The target is a nucleotidyltransferase domain-containing protein from Alphaproteobacteria.

Target sequence: MTISDADLSAMSATLVETIHPERIILFGSLARGTANEDSDIDLLVVVDEGFQERSRWRELLKIRKLLAPFPMPKDILLYSRDEVARWQHSANHIITHALREGRPLYERH

Starting minibinder: MKEMIERYAQEAEKNKESAEEVFEKLVKSASPEDASLLEARYERYAEKYPDMDPDDLFYVVLGRFL

All structures and binding changes described here are computational predictions, not experimental observations.

## Round 1: R64F

R64F is predicted to be tolerated, and the starting design remains the reference, the best design so far. The binder's Arg64, in its C-terminal loop, forms a salt bridge with target Asp40 and rests against Asp75. Phenylalanine gives up the charge pair but touches target Asp40, Lys74 and Asp75, so broader packing may offset the loss.

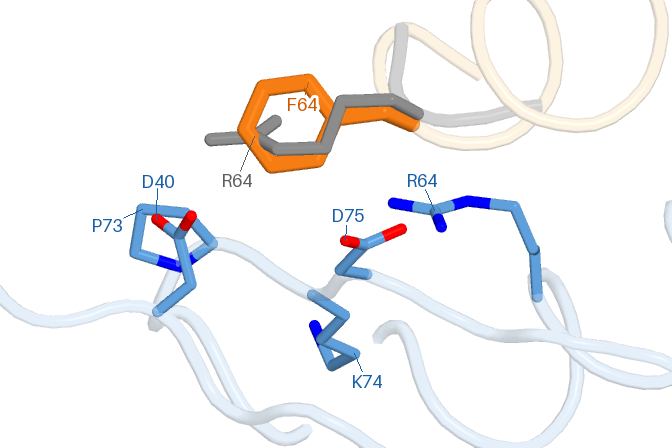
R64F, with the old side chain in gray, the new one in orange, and target Asp40, Arg64, Pro73, Lys74 and Asp75 in blue. These views use one predicted model apiece and draw its polar contacts as dashes; a bond that most other predictions lack is treated as absent in the text.

## Round 2: A9D/L66G

The pair A9D/L66G ranks lower and is dropped. In the reference, Ala9 of binder helix 1 meets target Trp57, while the terminal Leu66 lies against target Leu60, Leu61 and Arg64. The variant cannot be placed reliably on the target. A charge beside the indole ring and the loss of a nonpolar side chain are both plausible costs, but they cannot be separated here.

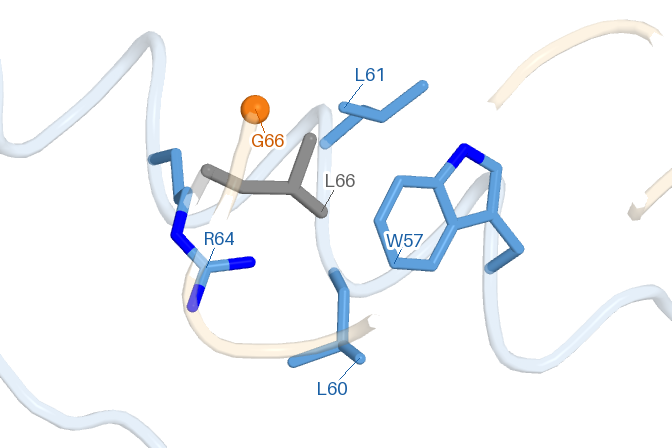
L66G beside target Trp57, Leu60, Leu61 and Arg64.

## Round 3: M52L/D56Q

With M52L/D56Q the modelled interaction is essentially unchanged, and the reference stands. Binder loop residue 52 trades target His93 and Ile94 for Leu77. In helix 4, residue 56 still touches target Tyr79, but its hydrogen bond moves from that residue to the Leu78 backbone. Elsewhere, binder Lys48 gains salt bridges to target Asp40 and Asp42, while binder residues 49 to 51 lose some contacts. Gains and losses appear to balance.

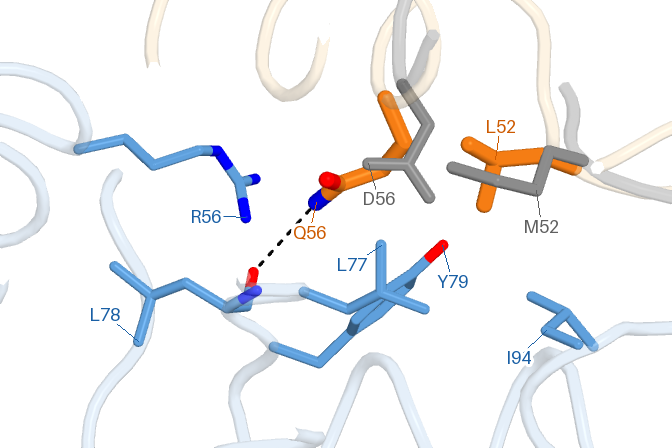
M52L/D56Q near target Arg56, Leu77, Leu78, Tyr79 and Ile94, with the old binder superimposed on the new pose.

## Round 4: L62F

L62F ranks about level with the reference and is not kept. Either side chain at this helix 4 position lies against target Trp57, which suggests that leucine already supplies enough nonpolar surface. A new salt bridge between binder Arg41 and target Asp75 brings no evident net gain.

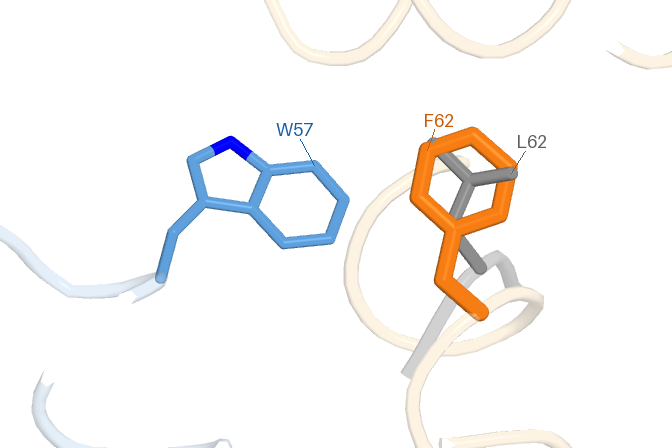
L62F next to target Trp57.

## Round 5: A12Y

A12Y is predicted to be advantageous, and the variant becomes the reference. Ala12, in binder helix 1, has no persistent contact with the target, whereas tyrosine reaches target Trp57. A tryptophan offers a broad surface for another aromatic ring, and covering more of it probably helps. A backbone hydrogen bond also appears between binder Arg64 and the target's own Arg64.

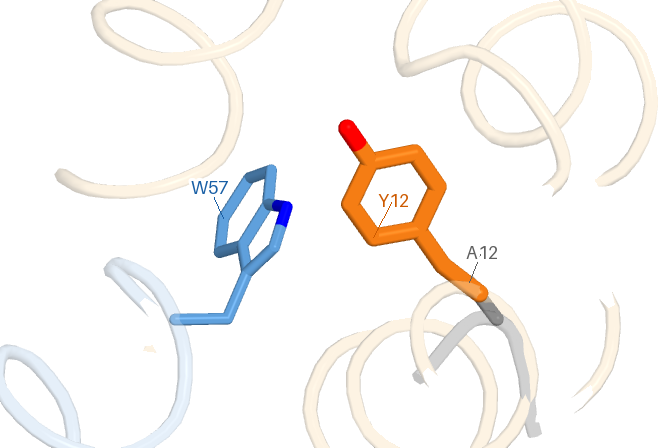
A12Y next to target Trp57.

## Round 6: Y49F

Y49F makes little difference to the ranking, so the reference keeps its tyrosine. Both rings at this binder loop position contact target Asn92, His93, Ile94 and His97. The ring therefore seems to do the work, with the hydroxyl dispensable in this setting.

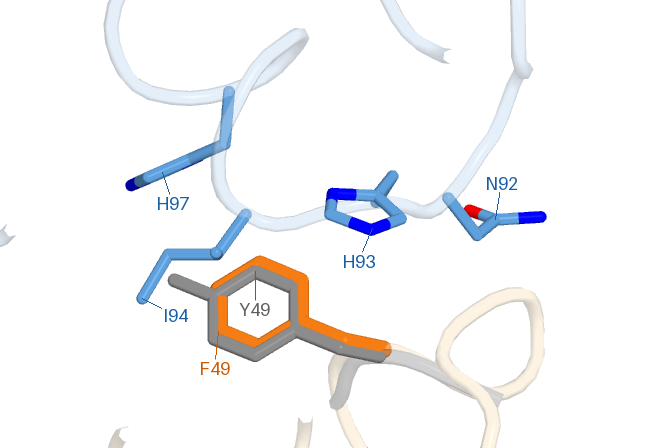
Y49F among target Asn92, His93, Ile94 and His97.

## Round 7: L66K

The modelled interaction gets much weaker with L66K, which is discarded. In the current reference, binder Leu66 sits against target Trp57 and Leu60; with lysine, no dependable binding arrangement emerges. A charged amino group is costly to remove from water and likely suits this hydrophobic patch poorly.

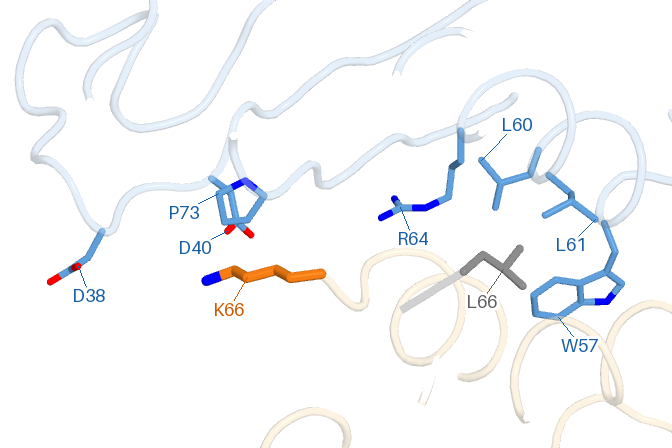
L66K overlaid on the earlier pose, near target Asp38, Asp40, Trp57, Leu60, Leu61, Arg64 and Pro73.

## Round 8: A46K

The mutation A46K is predicted to be neutral and is not carried forward. Neither alanine nor lysine at this helix 3 position makes lasting contact with the target, which may explain why a long, charged side chain is accommodated.

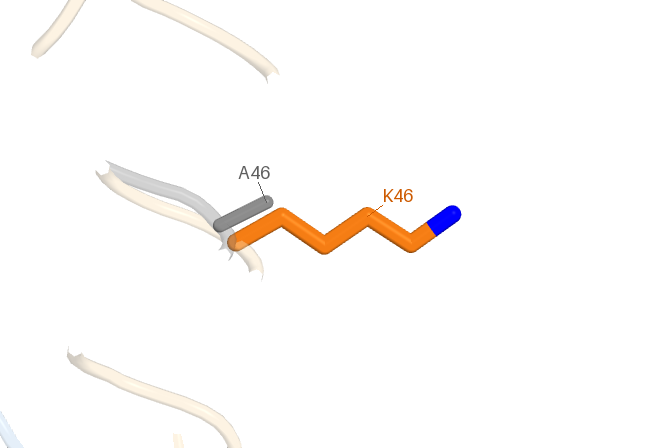
A46K, with no target residue near enough to show.

## Round 9: D51N/L66E

D51N/L66E ranks far lower, leaving the reference in place. Binder Asp51 normally ties its loop to a target loop, with hydrogen bonds to Ser90 and the backbone of Ala91 and Asn92. Asparagine removes its charge and turns an acceptor into a donor, while glutamate puts a charge where Leu66 met target Trp57 and Leu60. The variant's placement is uncertain. Round 7 makes position 66 a likely contributor, but the share of D51N is unknown.

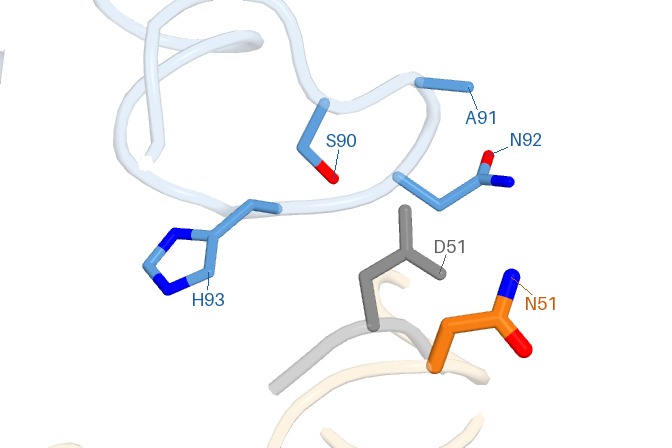
D51N overlaid on the earlier pose, beside target Ser90, Ala91, Asn92 and His93.

## Round 10: Y12V/D51Y

Together, Y12V/D51Y are predicted to be damaging, and neither is kept. Binder Val12 falls short of target Trp57. Tyr51 gives up the aspartate's hydrogen bonds and instead leans on target Ile94 and His97. The binder shifts, and its Tyr49 parts from target Asn92 and His93. Either mutation could account for the decline, since each removes an existing contact.

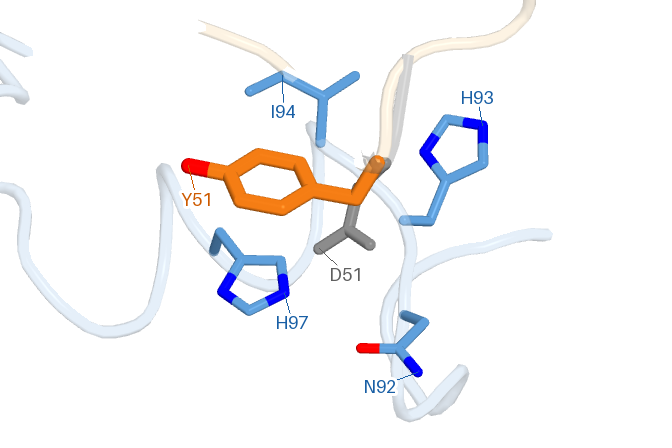
D51Y near target Asn92, His93, Ile94 and His97, with the old binder superimposed on the new pose.

## Round 11: Y45A

Y45A weakens the modelled interaction and is rejected. Tyr45, in binder helix 3, hydrogen-bonds to target Asp75 and packs against Ile94, and alanine does neither. Binder Tyr49 also loses target Asn92, His93 and His97, suggesting that Tyr45 helps seat the neighbouring loop. New salt bridges from binder Lys48 to target Asp40, Asp42 and Asp75 do not make up the difference.

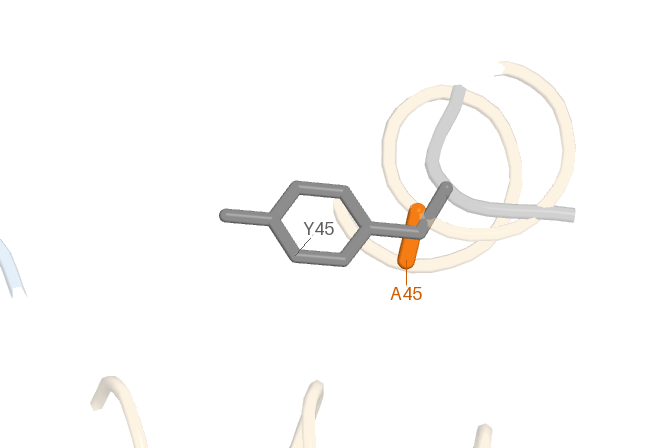
Y45A with the old binder superimposed on the new pose and no target residue close enough to show.

## Round 12: A46S/Y59L

A46S/Y59L ranks below the reference and is set aside. Binder position 46 still has no stable target contact. Tyr59, in helix 4, spans target Arg56, Trp57 and Leu60, but leucine reaches only Arg56 and Trp57. The smaller footprint is the likelier cause, although this pair does not isolate it.

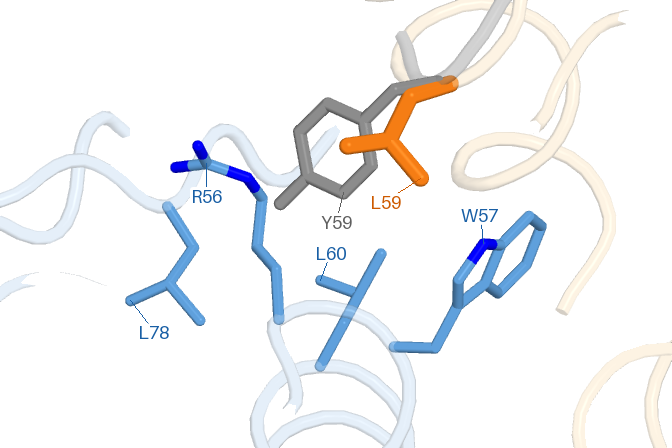
Y59L beside target Arg56, Trp57, Leu60 and Leu78.

## Round 13: Y49S/D51N

The combination Y49S/D51N is predicted to be severely damaging and is not adopted. It yields no trustworthy pose, so only the reference's contacts offer a guide. Serine removes the binder ring that lies against target Asn92, His93, Ile94 and His97, and asparagine may disturb the adjacent hydrogen bonds. Both mutations affect the same part of the interface, and their effects cannot be told apart.

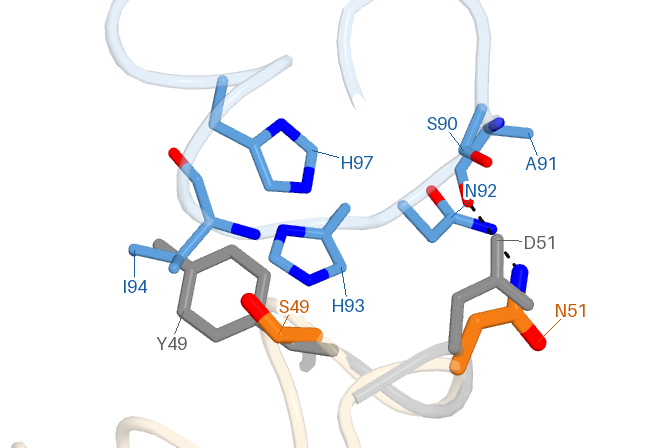
Y49S/D51N with target Ser90, Ala91, Asn92, His93, Ile94 and His97.

## Round 14: Y59V

With Y59V the modelled interaction gets weaker, and the reference holds. Valine keeps the contact with target Trp57 but loses Arg56 and Leu60. This single mutation supports the reading of round 12: binder position 59 seems to need the reach of a large ring as well as nonpolar character.

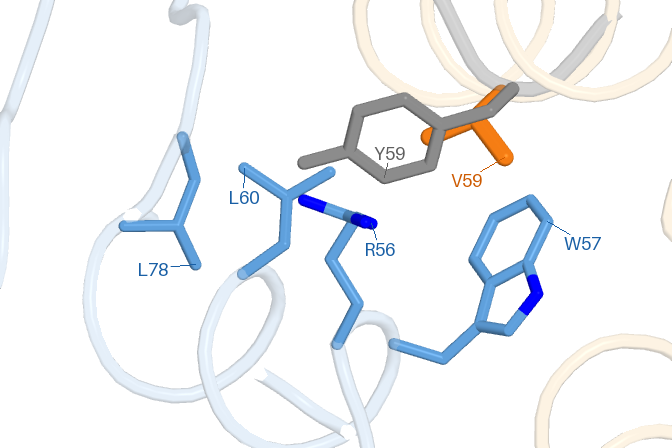
Y59V beside target Arg56, Trp57, Leu60 and Leu78.

## Round 15: M52L/D56Q

M52L/D56Q, now made on the design carrying Tyr12, ranks higher and gives the new reference. Binder Leu52 keeps target His93 but releases Ile94. Gln56 leaves target Tyr79, retains a hydrogen bond to His93, and packs against Trp87 and His93, rings that a longer, neutral side chain may suit. Target Trp57 gains contacts with binder Glu13 and Phe58, though it loses Tyr12.

The same pair is neutral in round 3, where it makes different contacts. The two backgrounds differ only by A12Y, so a mutation's predicted value can depend on a residue in another helix.

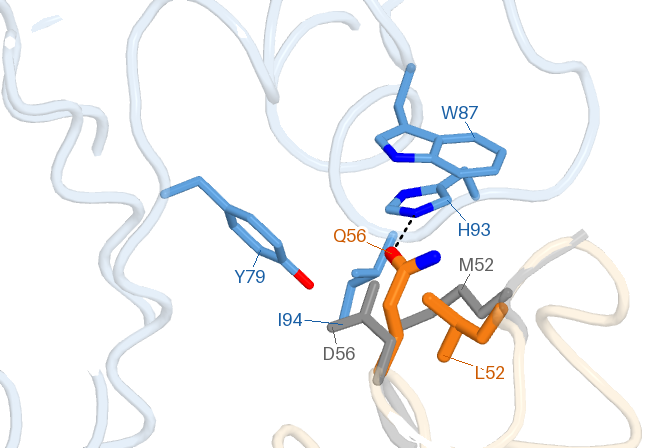
M52L/D56Q among target Tyr79, Trp87, His93 and Ile94.

## Round 16: S29E

S29E is predicted to be advantageous and joins the reference. Neither serine nor glutamate at this position in binder helix 2 touches the target consistently, so the contacts do not explain the gain.

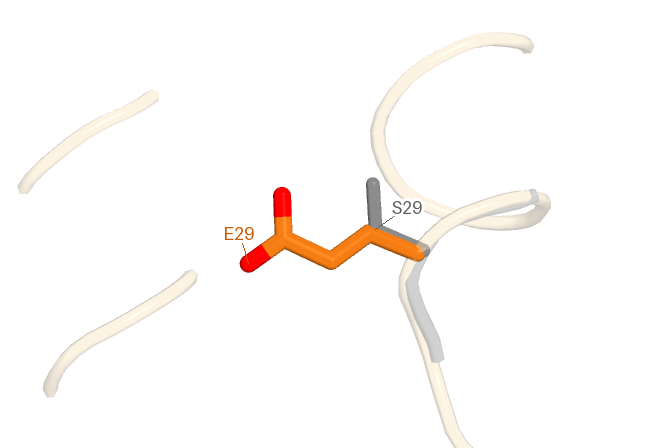
S29E, with no target residue near enough to show.

## Round 17: E13Q/S36A

E13Q/S36A ranks far below the reference and is discarded. Glu13, in binder helix 1, hydrogen-bonds to target Ser55 and lies against Ser55 and Trp57, whereas Ser36 in helix 3 has no regular target partner. The variant's binding geometry is unresolved. Neutral glutamine may be a poorer partner for Ser55, but an effect of S36A on the binder's fold cannot be excluded.

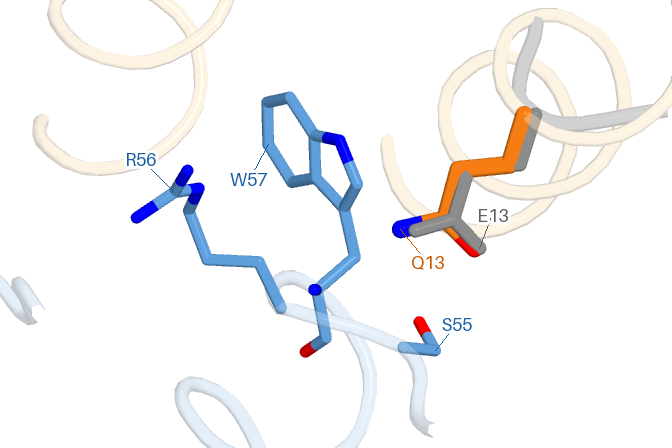
E13Q overlaid on the earlier pose, near target Ser55, Arg56 and Trp57.

## Round 18: A19F/Y49F

The modelled interaction becomes much weaker with A19F/Y49F, and the reference is retained. Binder Phe49 preserves the contacts with target Asn92, His93, Ile94 and His97, and position 19 in helix 2 has no lasting target contact before or after. The contacts thus leave the drop unexplained. Because Y49F is tolerated in round 6, crowding of the binder's fold by Phe19 is one possibility, though the background has since changed.

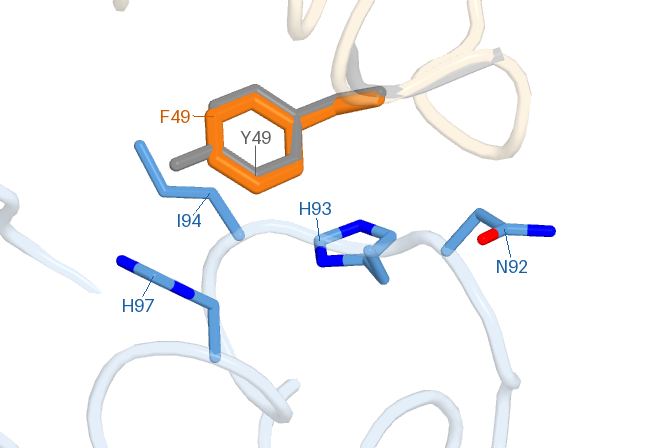
Y49F beside target Asn92, His93, Ile94 and His97.

## The resulting design

The best design overall comes from round 16. It carries A12Y/S29E/M52L/D56Q, ranks far higher than the starting design, and has a confidently predicted interface.

Final sequence: MKEMIERYAQEYEKNKESAEEVFEKLVKEASPEDASLLEARYERYAEKYPDLDPDQLFYVVLGRFL

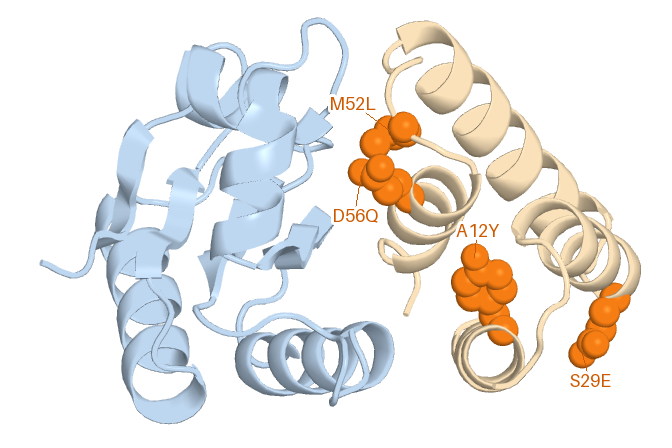
The final complex, with the target in pale blue, the binder in pale orange and the side chains changed by A12Y/S29E/M52L/D56Q as orange spheres.

## What the target asks of a binder

The predictions favor nonpolar cover for the target helix bearing Trp57, Leu60 and Leu61. Binder Leu66 and the large ring of Tyr59 have the clearest support, with Ala9, Phe58 and Leu62 also surrounding Trp57, and Glu13 hydrogen-bonding to target Ser55. Tyrosine is favored over alanine at binder position 12, although its direct contact does not persist in the final design.

Around target Trp87 to His97, they favor a mixture of rings and hydrogen-bonding groups on the binder: Tyr45, an aromatic residue at 49, and Asp51, whose replacements are tested only alongside other mutations. Leu52 and Gln56 help as a pair once Tyr12 is present. Away from the interface, Glu29 is favored for reasons that remain unclear.

The predictions argue against a charge or glycine at binder position 66, smaller aliphatic residues at 59, and removal of the ring at 45. They also suggest caution with changes to Glu13 or Asp51, a small residue at 49 and bulk at 19. Extra salt bridges to the target's aspartates accompany no improvement in these rounds and appear to be a poor substitute for well-placed packing.